# Substitutions in a nanobody against an antitoxin domain

The target is an antitoxin Xre/MbcA/ParS-like toxin-binding domain-containing protein from Pseudomonadota.

Target sequence: MTENFAVQYSKVLKRATQVLGSREAAERWMAAPALGLERRRPIDMLSNAEDLEVLETFLGRIEYGVYH

Starting nanobody, numbered sequentially along the chain: DVQLVESGGGLVQAGGSLRLSCAASGFLNEDDGLQWGRQAPGKGREWVSFINQRGNLTAYASSVKGRFTISRDNAKNTLYLQMNNLKPEDTALYYCAKLTILSDDTILISWGQGTQVTVSS

Predicted complex (target, then binder):
Amino acid sequence: MTENFAVQYSKVLKRATQVLGSREAAERWMAAPALGLERRRPIDMLSNAEDLEVLETFLGRIEYGVYH
Amino acid sequence: DVQLVESGGGLVQAGGSLRLSCAASGFLNEDDGLQWGRQAPGKGREWVSFINQRGNLTAYASSVKGRFTISRDNAKNTLYLQMNNLKPEDTALYYCAKLTILSDDTILISWGQGTQVTVSS
Repeated sequence: MTENFAVQYSKVLKRATQVLGSREAAERWMAAPALGLERRRPIDMLSNAEDLEVLETFLGRIEYGVYH
Repeated sequence: DVQLVESGGGLVQAGGSLRLSCAASGFLNEDDGLQWGRQAPGKGREWVSFINQRGNLTAYASSVKGRFTISRDNAKNTLYLQMNNLKPEDTALYYCAKLTILSDDTILISWGQGTQVTVSS
């Protein structure tokens, strides 16, 4: 549904901006395939709940700054 | 403030192409995203494609990836959707939409009225 993409894009972009430090960095991250996401771009993972959960977890790991 | 007017719809044979336009009459903020959605008879609205303000980040629904291309001409405040290899299941009313995020994190979506695309088999 069109509303669902726009809502999820906005939420994820805002959170990624907070985590990565700027909107420009967040947009680059949204556009870039990541090995930790099975080479998928974050922007392609906004259309279902399972992918969204994976994406939010991935952002959380970045925000934590893995110390081990 | 901003009105969105779609055009370019019509009747086309399966396998054909159409280019949709969405003219924005007003000011688009540099942070506004633009998108296409569609609604087929008896179905809910389906997101089709997205393009960011600069035009360098695009995304597509899996059902149209490889066949549809979104673009924008910022000098003309116009959004485009090039639709190739059209199928009967692409028959729908196509909408453009502007996404704005307000300072209190409220998300506003402004819709056009839509343009009808009908693909005959």

All structures and outcomes here are computed predictions, not experimental measurements.

## Candidate 1: Asp105→Gly

The binder's Asp105, in CDR3, forms a salt bridge with target Lys14. The binder bearing Asp105→Gly is predicted to perform about like the starting design, which is kept.

Glycine only grazes target Ser10 and Lys14, while binder Arg45 pairs with target Glu3 and binder Ile101 meets target Tyr9. Either the original bridge contributes little or these contacts offset its loss.

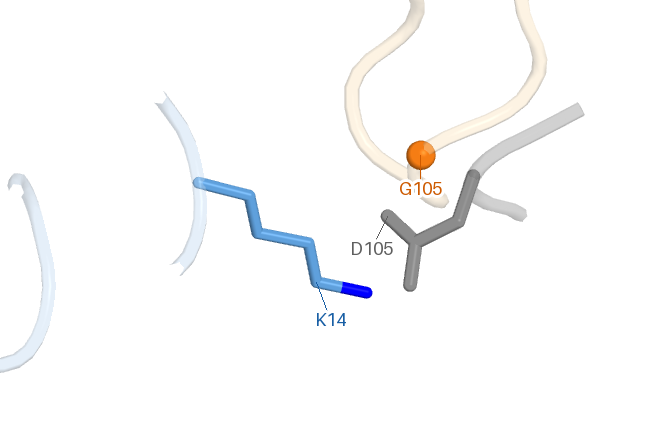
Asp105→Gly beside target Lys14, with the old side chain gray, the new one orange and target residues blue. Throughout, dashed lines are the polar contacts of just the one model drawn; the text goes by what most predictions agree on, which may be fewer bonds.

## Candidate 2: Asn52→Thr/Leu57→Arg

In the binder's CDR2, Asn52 brushes target Tyr9 and Glu27, and Leu57 nestles among target Tyr9, Met30, Ala31 and Ile43. It would seem that Asn52→Thr/Leu57→Arg leaves predicted affinity lower, so the pair is dropped.

The complex cannot be modelled reliably. A charged arginine probably suits this largely nonpolar patch poorly, but neither substitution is tested alone.

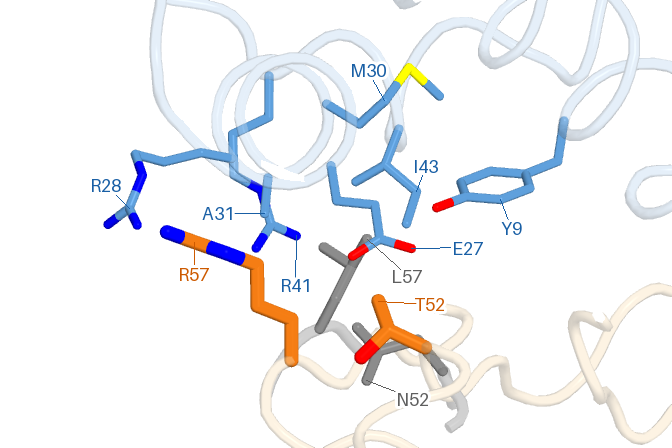
Asn52→Thr/Leu57→Arg with target Tyr9, Glu27, Met30, Ala31 and Ile43.

## Candidate 3: Asp104→Thr/Asp105→Glu

In CDR3, Asp104 has no lasting partner, while Asp105 pairs with target Lys14. Judged against the starting design, Asp104→Thr/Asp105→Glu confers improved predicted binding, and both substitutions are carried forward.

Thr104 lightly touches target Ser10 and Lys14, and Glu105 makes no stable contact. Binder Ile101 gains target Tyr9, while binder Ile107 loses target Ser10. The loop may settle more favorably even without the salt bridge, though neither substitution can take sole credit.

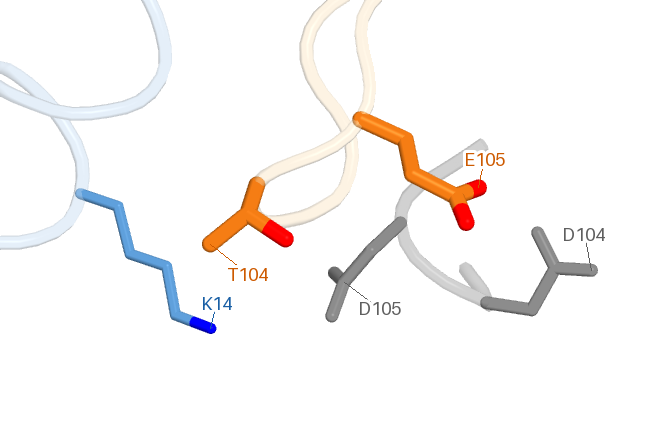
Asp104→Thr/Asp105→Glu near target Lys14, with the old binder overlaid on the new pose.

## Candidate 4: Ile101→Val

Ile101, in CDR3, now rests against Tyr9 and Ser10 on a target helix. The Ile101→Val variant is predicted to be a far worse binder than the best design so far.

No dependable pose emerges. Valine keeps the branched shape but is one carbon smaller, so this position may need isoleucine's full reach.

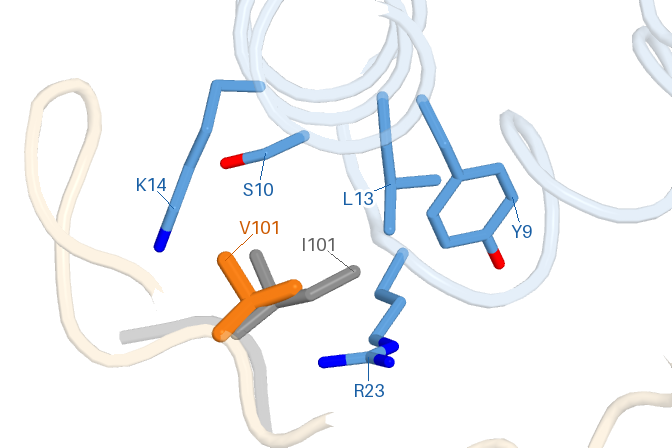
Ile101→Val among target Tyr9, Ser10, Leu13, Lys14 and Arg23.

## Candidate 5: Asn52→Glu

In the best design so far, Asn52 of CDR2 hydrogen-bonds to target Glu27. Following Asn52→Glu, the target is expected to be bound far less well, and asparagine stays.

The binder's placement becomes uncertain. A likely cause is repulsion, since a neutral hydrogen-bond donor gives way to a negative charge beside the target's own.

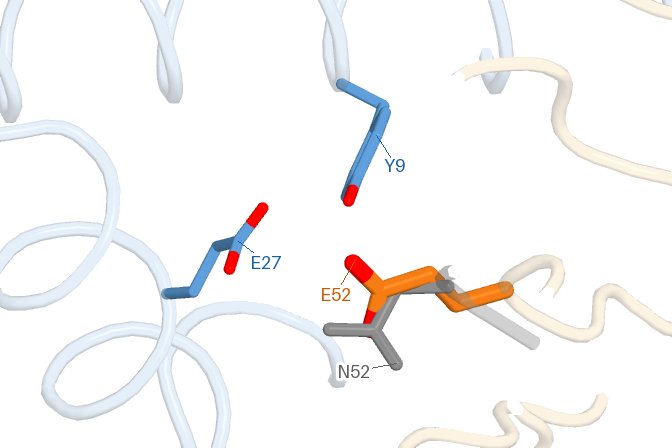
Asn52→Glu beside target Tyr9 and Glu27.

## Candidate 6: Ala59→Leu/Thr106→Leu

Ala59 in CDR2 sits against target Phe5 and Ile43, whereas Thr106 in CDR3 has no consistent target contact. The binder bearing Ala59→Leu/Thr106→Leu is predicted to underperform the best design so far by a wide margin.

Its contacts cannot be assigned with confidence. Leucine may overfill the space that alanine's methyl group occupies, although the change at 106 could also contribute.

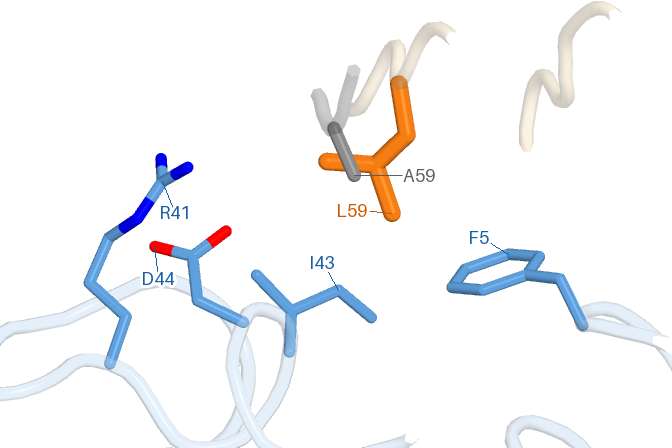
Ala59→Leu with target Phe5, Arg41, Ile43 and Asp44.

## Candidate 7: Thr104→Pro

Thr104 of CDR3 skims target Ser10 and Lys14. It would seem that Thr104→Pro leaves computed affinity far lower, so threonine remains.

There is no trustworthy bound structure to inspect. Proline restricts the backbone and removes its amide hydrogen, so the cost plausibly comes from a distorted loop more than from lost contact.

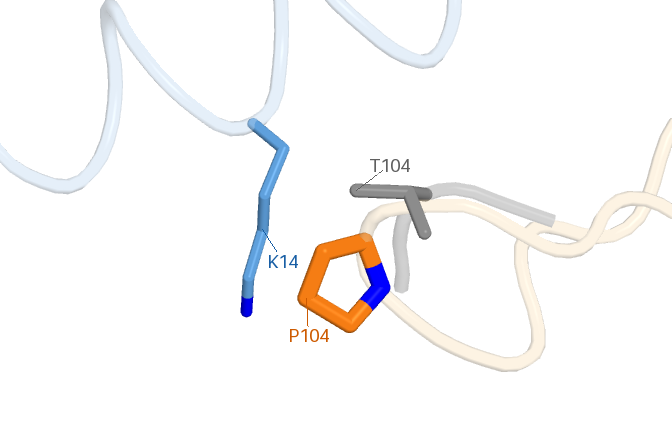
Thr104→Pro near target Lys14.

## Candidate 8: Ala59→Asp

Here the binder's Ala59, which touches target Phe5 and Ile43, changes alone. Judged against the best design so far, Ala59→Asp confers greatly diminished predicted binding.

Again the pose is unresolved. Burying a carboxylate against nonpolar side chains means stripping away its water, which is costly. Together with the leucine variant, this suggests a site for something small and nonpolar.

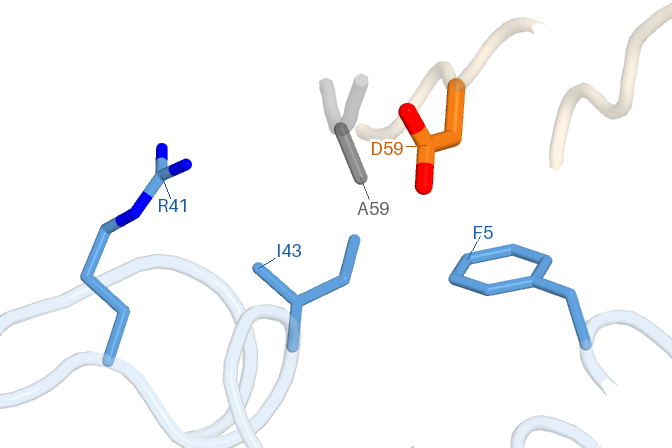
Ala59→Asp with target Phe5, Arg41 and Ile43.

## Candidate 9: Phe50→Asn

Phe50 in CDR2 lies against the rings of target Phe5 and Tyr9. The Phe50→Asn variant is modelled as a much worse binder than the best design so far.

It finds no convincing position on the target. A small, polar amide presumably cannot replace the broad nonpolar face that phenylalanine brings to this aromatic cluster.

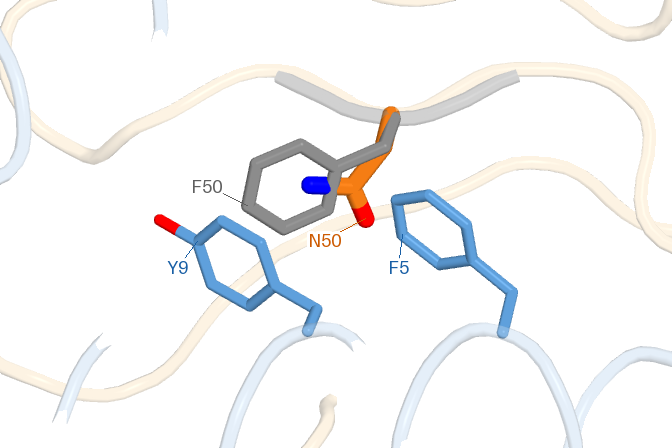
Phe50→Asn beside target Phe5 and Tyr9, with the variant overlaid on the earlier pose.

## Candidate 10: Thr104→Ile

The binder's Thr104 makes only glancing contact with target Ser10 and Lys14. Following Thr104→Ile, the target is predicted to be bound worse than by the best design so far.

Isoleucine does press against target Lys14, but binder Asn52 loses its hydrogen bond to target Glu27, and binder Ile101 leaves target Tyr9. The local gain may come at the expense of fit elsewhere.

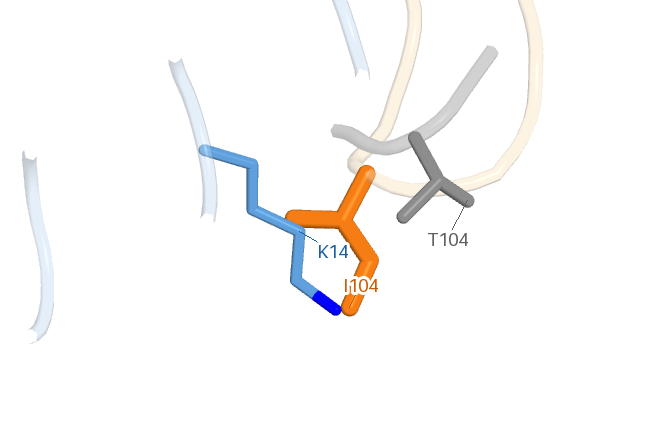
Thr104→Ile beside target Lys14.

## Candidate 11: Asp31→Asn/Gln35→Tyr

In CDR1, Asp31 holds target Arg23 through a salt bridge and a backbone hydrogen bond, while Gln35 just reaches target Thr2, Phe5 and Ala6. The binder bearing Asp31→Asn/Gln35→Tyr is predicted to perform much like the best design so far, and is not adopted.

Asn31 keeps the backbone bond and replaces the bridge with a hydrogen bond, and Tyr35 leans on target Thr2. The substitutions may each be neutral, or they may cancel.

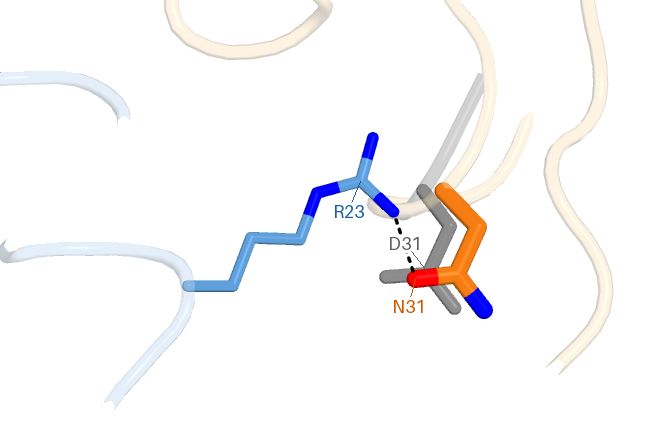
Asp31→Asn beside target Arg23.

## Candidate 12: Leu57→Val

Leu57 of CDR2 contacts target Tyr9, Glu27, Met30, Ala31 and Ile43. It would seem that Leu57→Val leaves predicted affinity far lower, and leucine is retained.

No reliable arrangement of the complex is found. Valine is also nonpolar, but it is shorter and branches nearer the backbone, so length and shape appear to matter here.

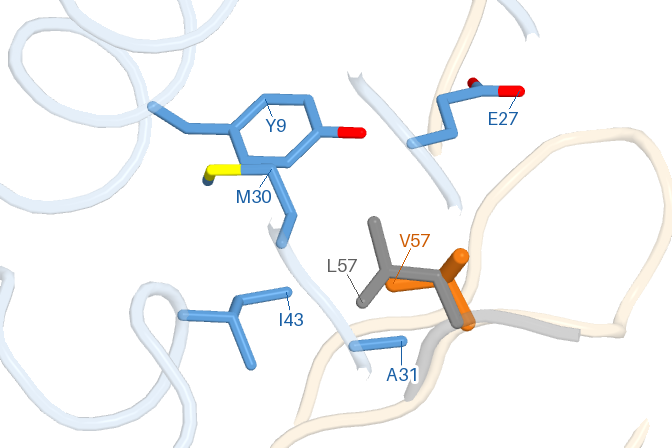
Leu57→Val among target Tyr9, Glu27, Met30, Ala31 and Ile43.

## Candidate 13: Thr106→Gly

Thr106 in CDR3 has no regular partner on the target. Judged against the best design so far, Thr106→Gly confers improved predicted binding and is carried forward.

Glycine scarcely reaches target Lys14. Binder Asp32 gains a salt bridge to target Arg23, as binder Asp31 loses its backbone bond there. Binder Asn52 also loses its hydrogen bond to target Glu27, and binder Arg54 its packing against target Glu24. These contacts do not clearly explain the gain; glycine may let the loop take a less strained shape.

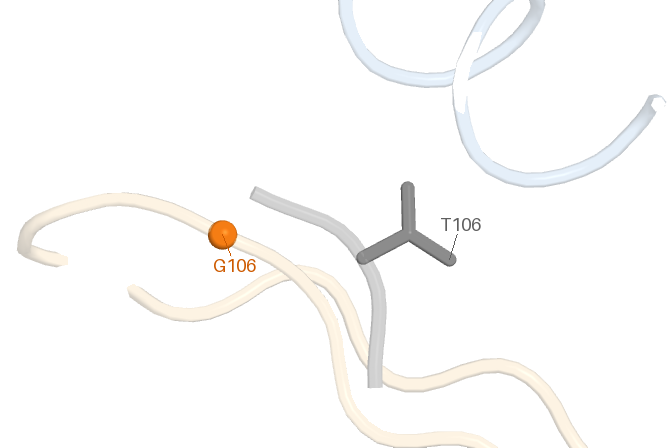
Thr106→Gly with the old binder overlaid on the new pose, and no target residue close enough to draw.

## Candidate 14: Phe50→Met

The binder's Phe50 still sits against target Phe5 and Tyr9. The Phe50→Met variant is predicted to be a far worse binder than the best design so far.

Methionine touches the same rings, and the bridge to target Arg23 passes from binder Asp32 back to Asp31, so the contacts alone say little about the loss. With asparagine also disfavored, the flat, rigid ring itself probably matters.

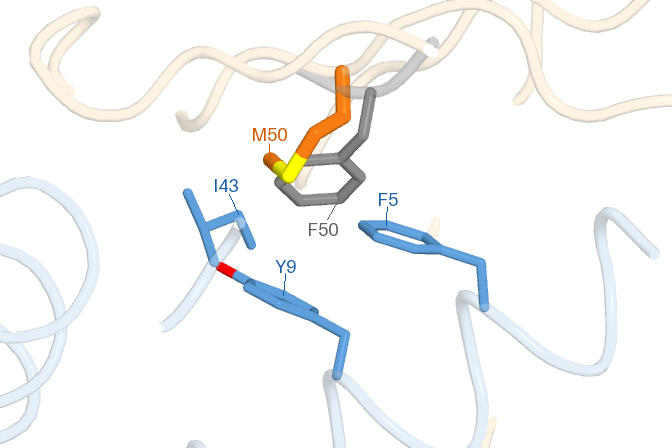
Phe50→Met with target Phe5, Tyr9 and Ile43.

## Candidate 15: Asp32→Asn/Ile101→Leu

Asp32 in CDR1 pairs with target Arg23, and Ile101 in CDR3 now contacts target Ser10 and Lys14. Following Asp32→Asn/Ile101→Leu, the target is expected to be bound far worse, so neither is kept.

Asn32 loses the salt bridge and only brushes target Tyr9 and Arg23. Leu101 keeps target Ser10 but not Lys14. The missing charge, the altered branching or both could be responsible.

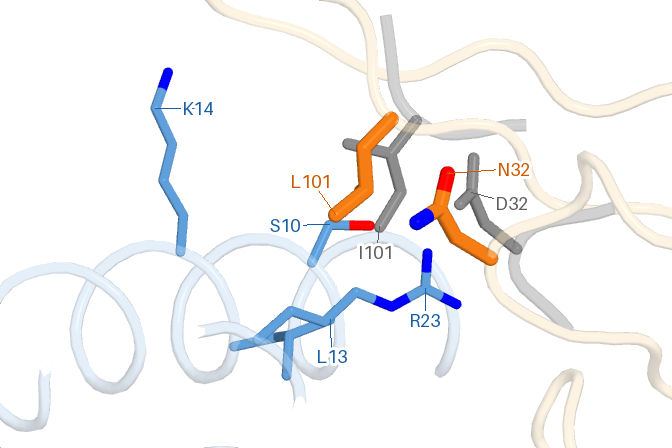
Asp32→Asn/Ile101→Leu with target Ser10, Leu13, Lys14 and Arg23.

## Candidate 16: Ile107→Pro

Ile107 in CDR3 lies on Ala6 and Val7 of the target's first helix. The binder bearing Ile107→Pro is predicted to outperform the best design so far, and replaces it.

Proline keeps those contacts and adds target Ser10. Binder Glu105 gains a backbone hydrogen bond to target Lys14, binder Ile109 reaches target Ala6, and binder Arg54 returns to target Glu24. Proline may hold the loop in a shape that fits the helix, a restraint that apparently does not suit position 104.

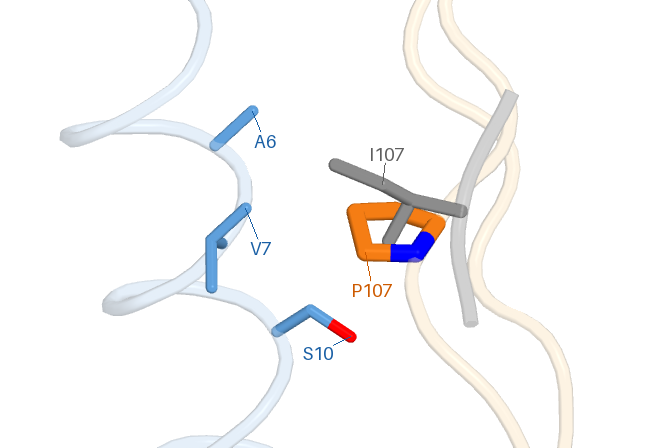
Ile107→Pro against target Ala6, Val7 and Ser10.

## The final design and what the target wants

The best design overall carries Asp104→Thr/Asp105→Glu/Thr106→Gly/Ile107→Pro, all in CDR3, and is predicted to bind far better than the start.

Final sequence: DVQLVESGGGLVQAGGSLRLSCAASGFLNEDDGLQWGRQAPGKGREWVSFINQRGNLTAYASSVKGRFTISRDNAKNTLYLQMNNLKPEDTALYYCAKLTILSTEGPLISWGQGTQVTVSS

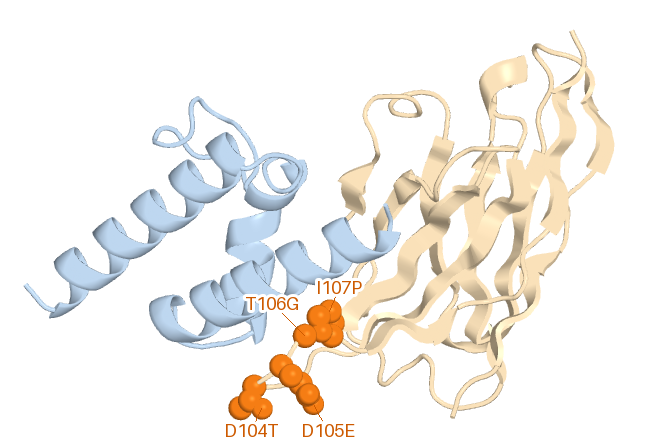
The whole final complex, with the target pale blue, the binder pale orange and side chains that differ from the start as orange spheres.

The predictions favor a closely fitted nonpolar core over target Phe5, Tyr9, Met30, Ala31 and Ile43. On the binder, that means an aromatic ring at 50, leucine's reach at 57 and a small side chain at 59, with isoleucine at 101 against target Tyr9, Ser10 and Lys14. Binder Trp47, Leu99, Ile109 and Trp111 also line the first helix, though no candidate varies them.

Around this core, the favored design pairs binder Asp32 with target Arg23 and binder Arg54 with target Glu24, whereas a salt bridge from position 105 appears dispensable. In CDR3, loop shape seems to count most, with threonine at 104, glutamate at 105, glycine at 106 and proline at 107.

The predictions argue against shortening binder residues 57 or 101, removing the ring at 50, putting an acid at 52 or 59, and placing proline or isoleucine at 104. Arginine at 57 and extra bulk at 59 also look unfavorable, though that evidence comes from paired substitutions.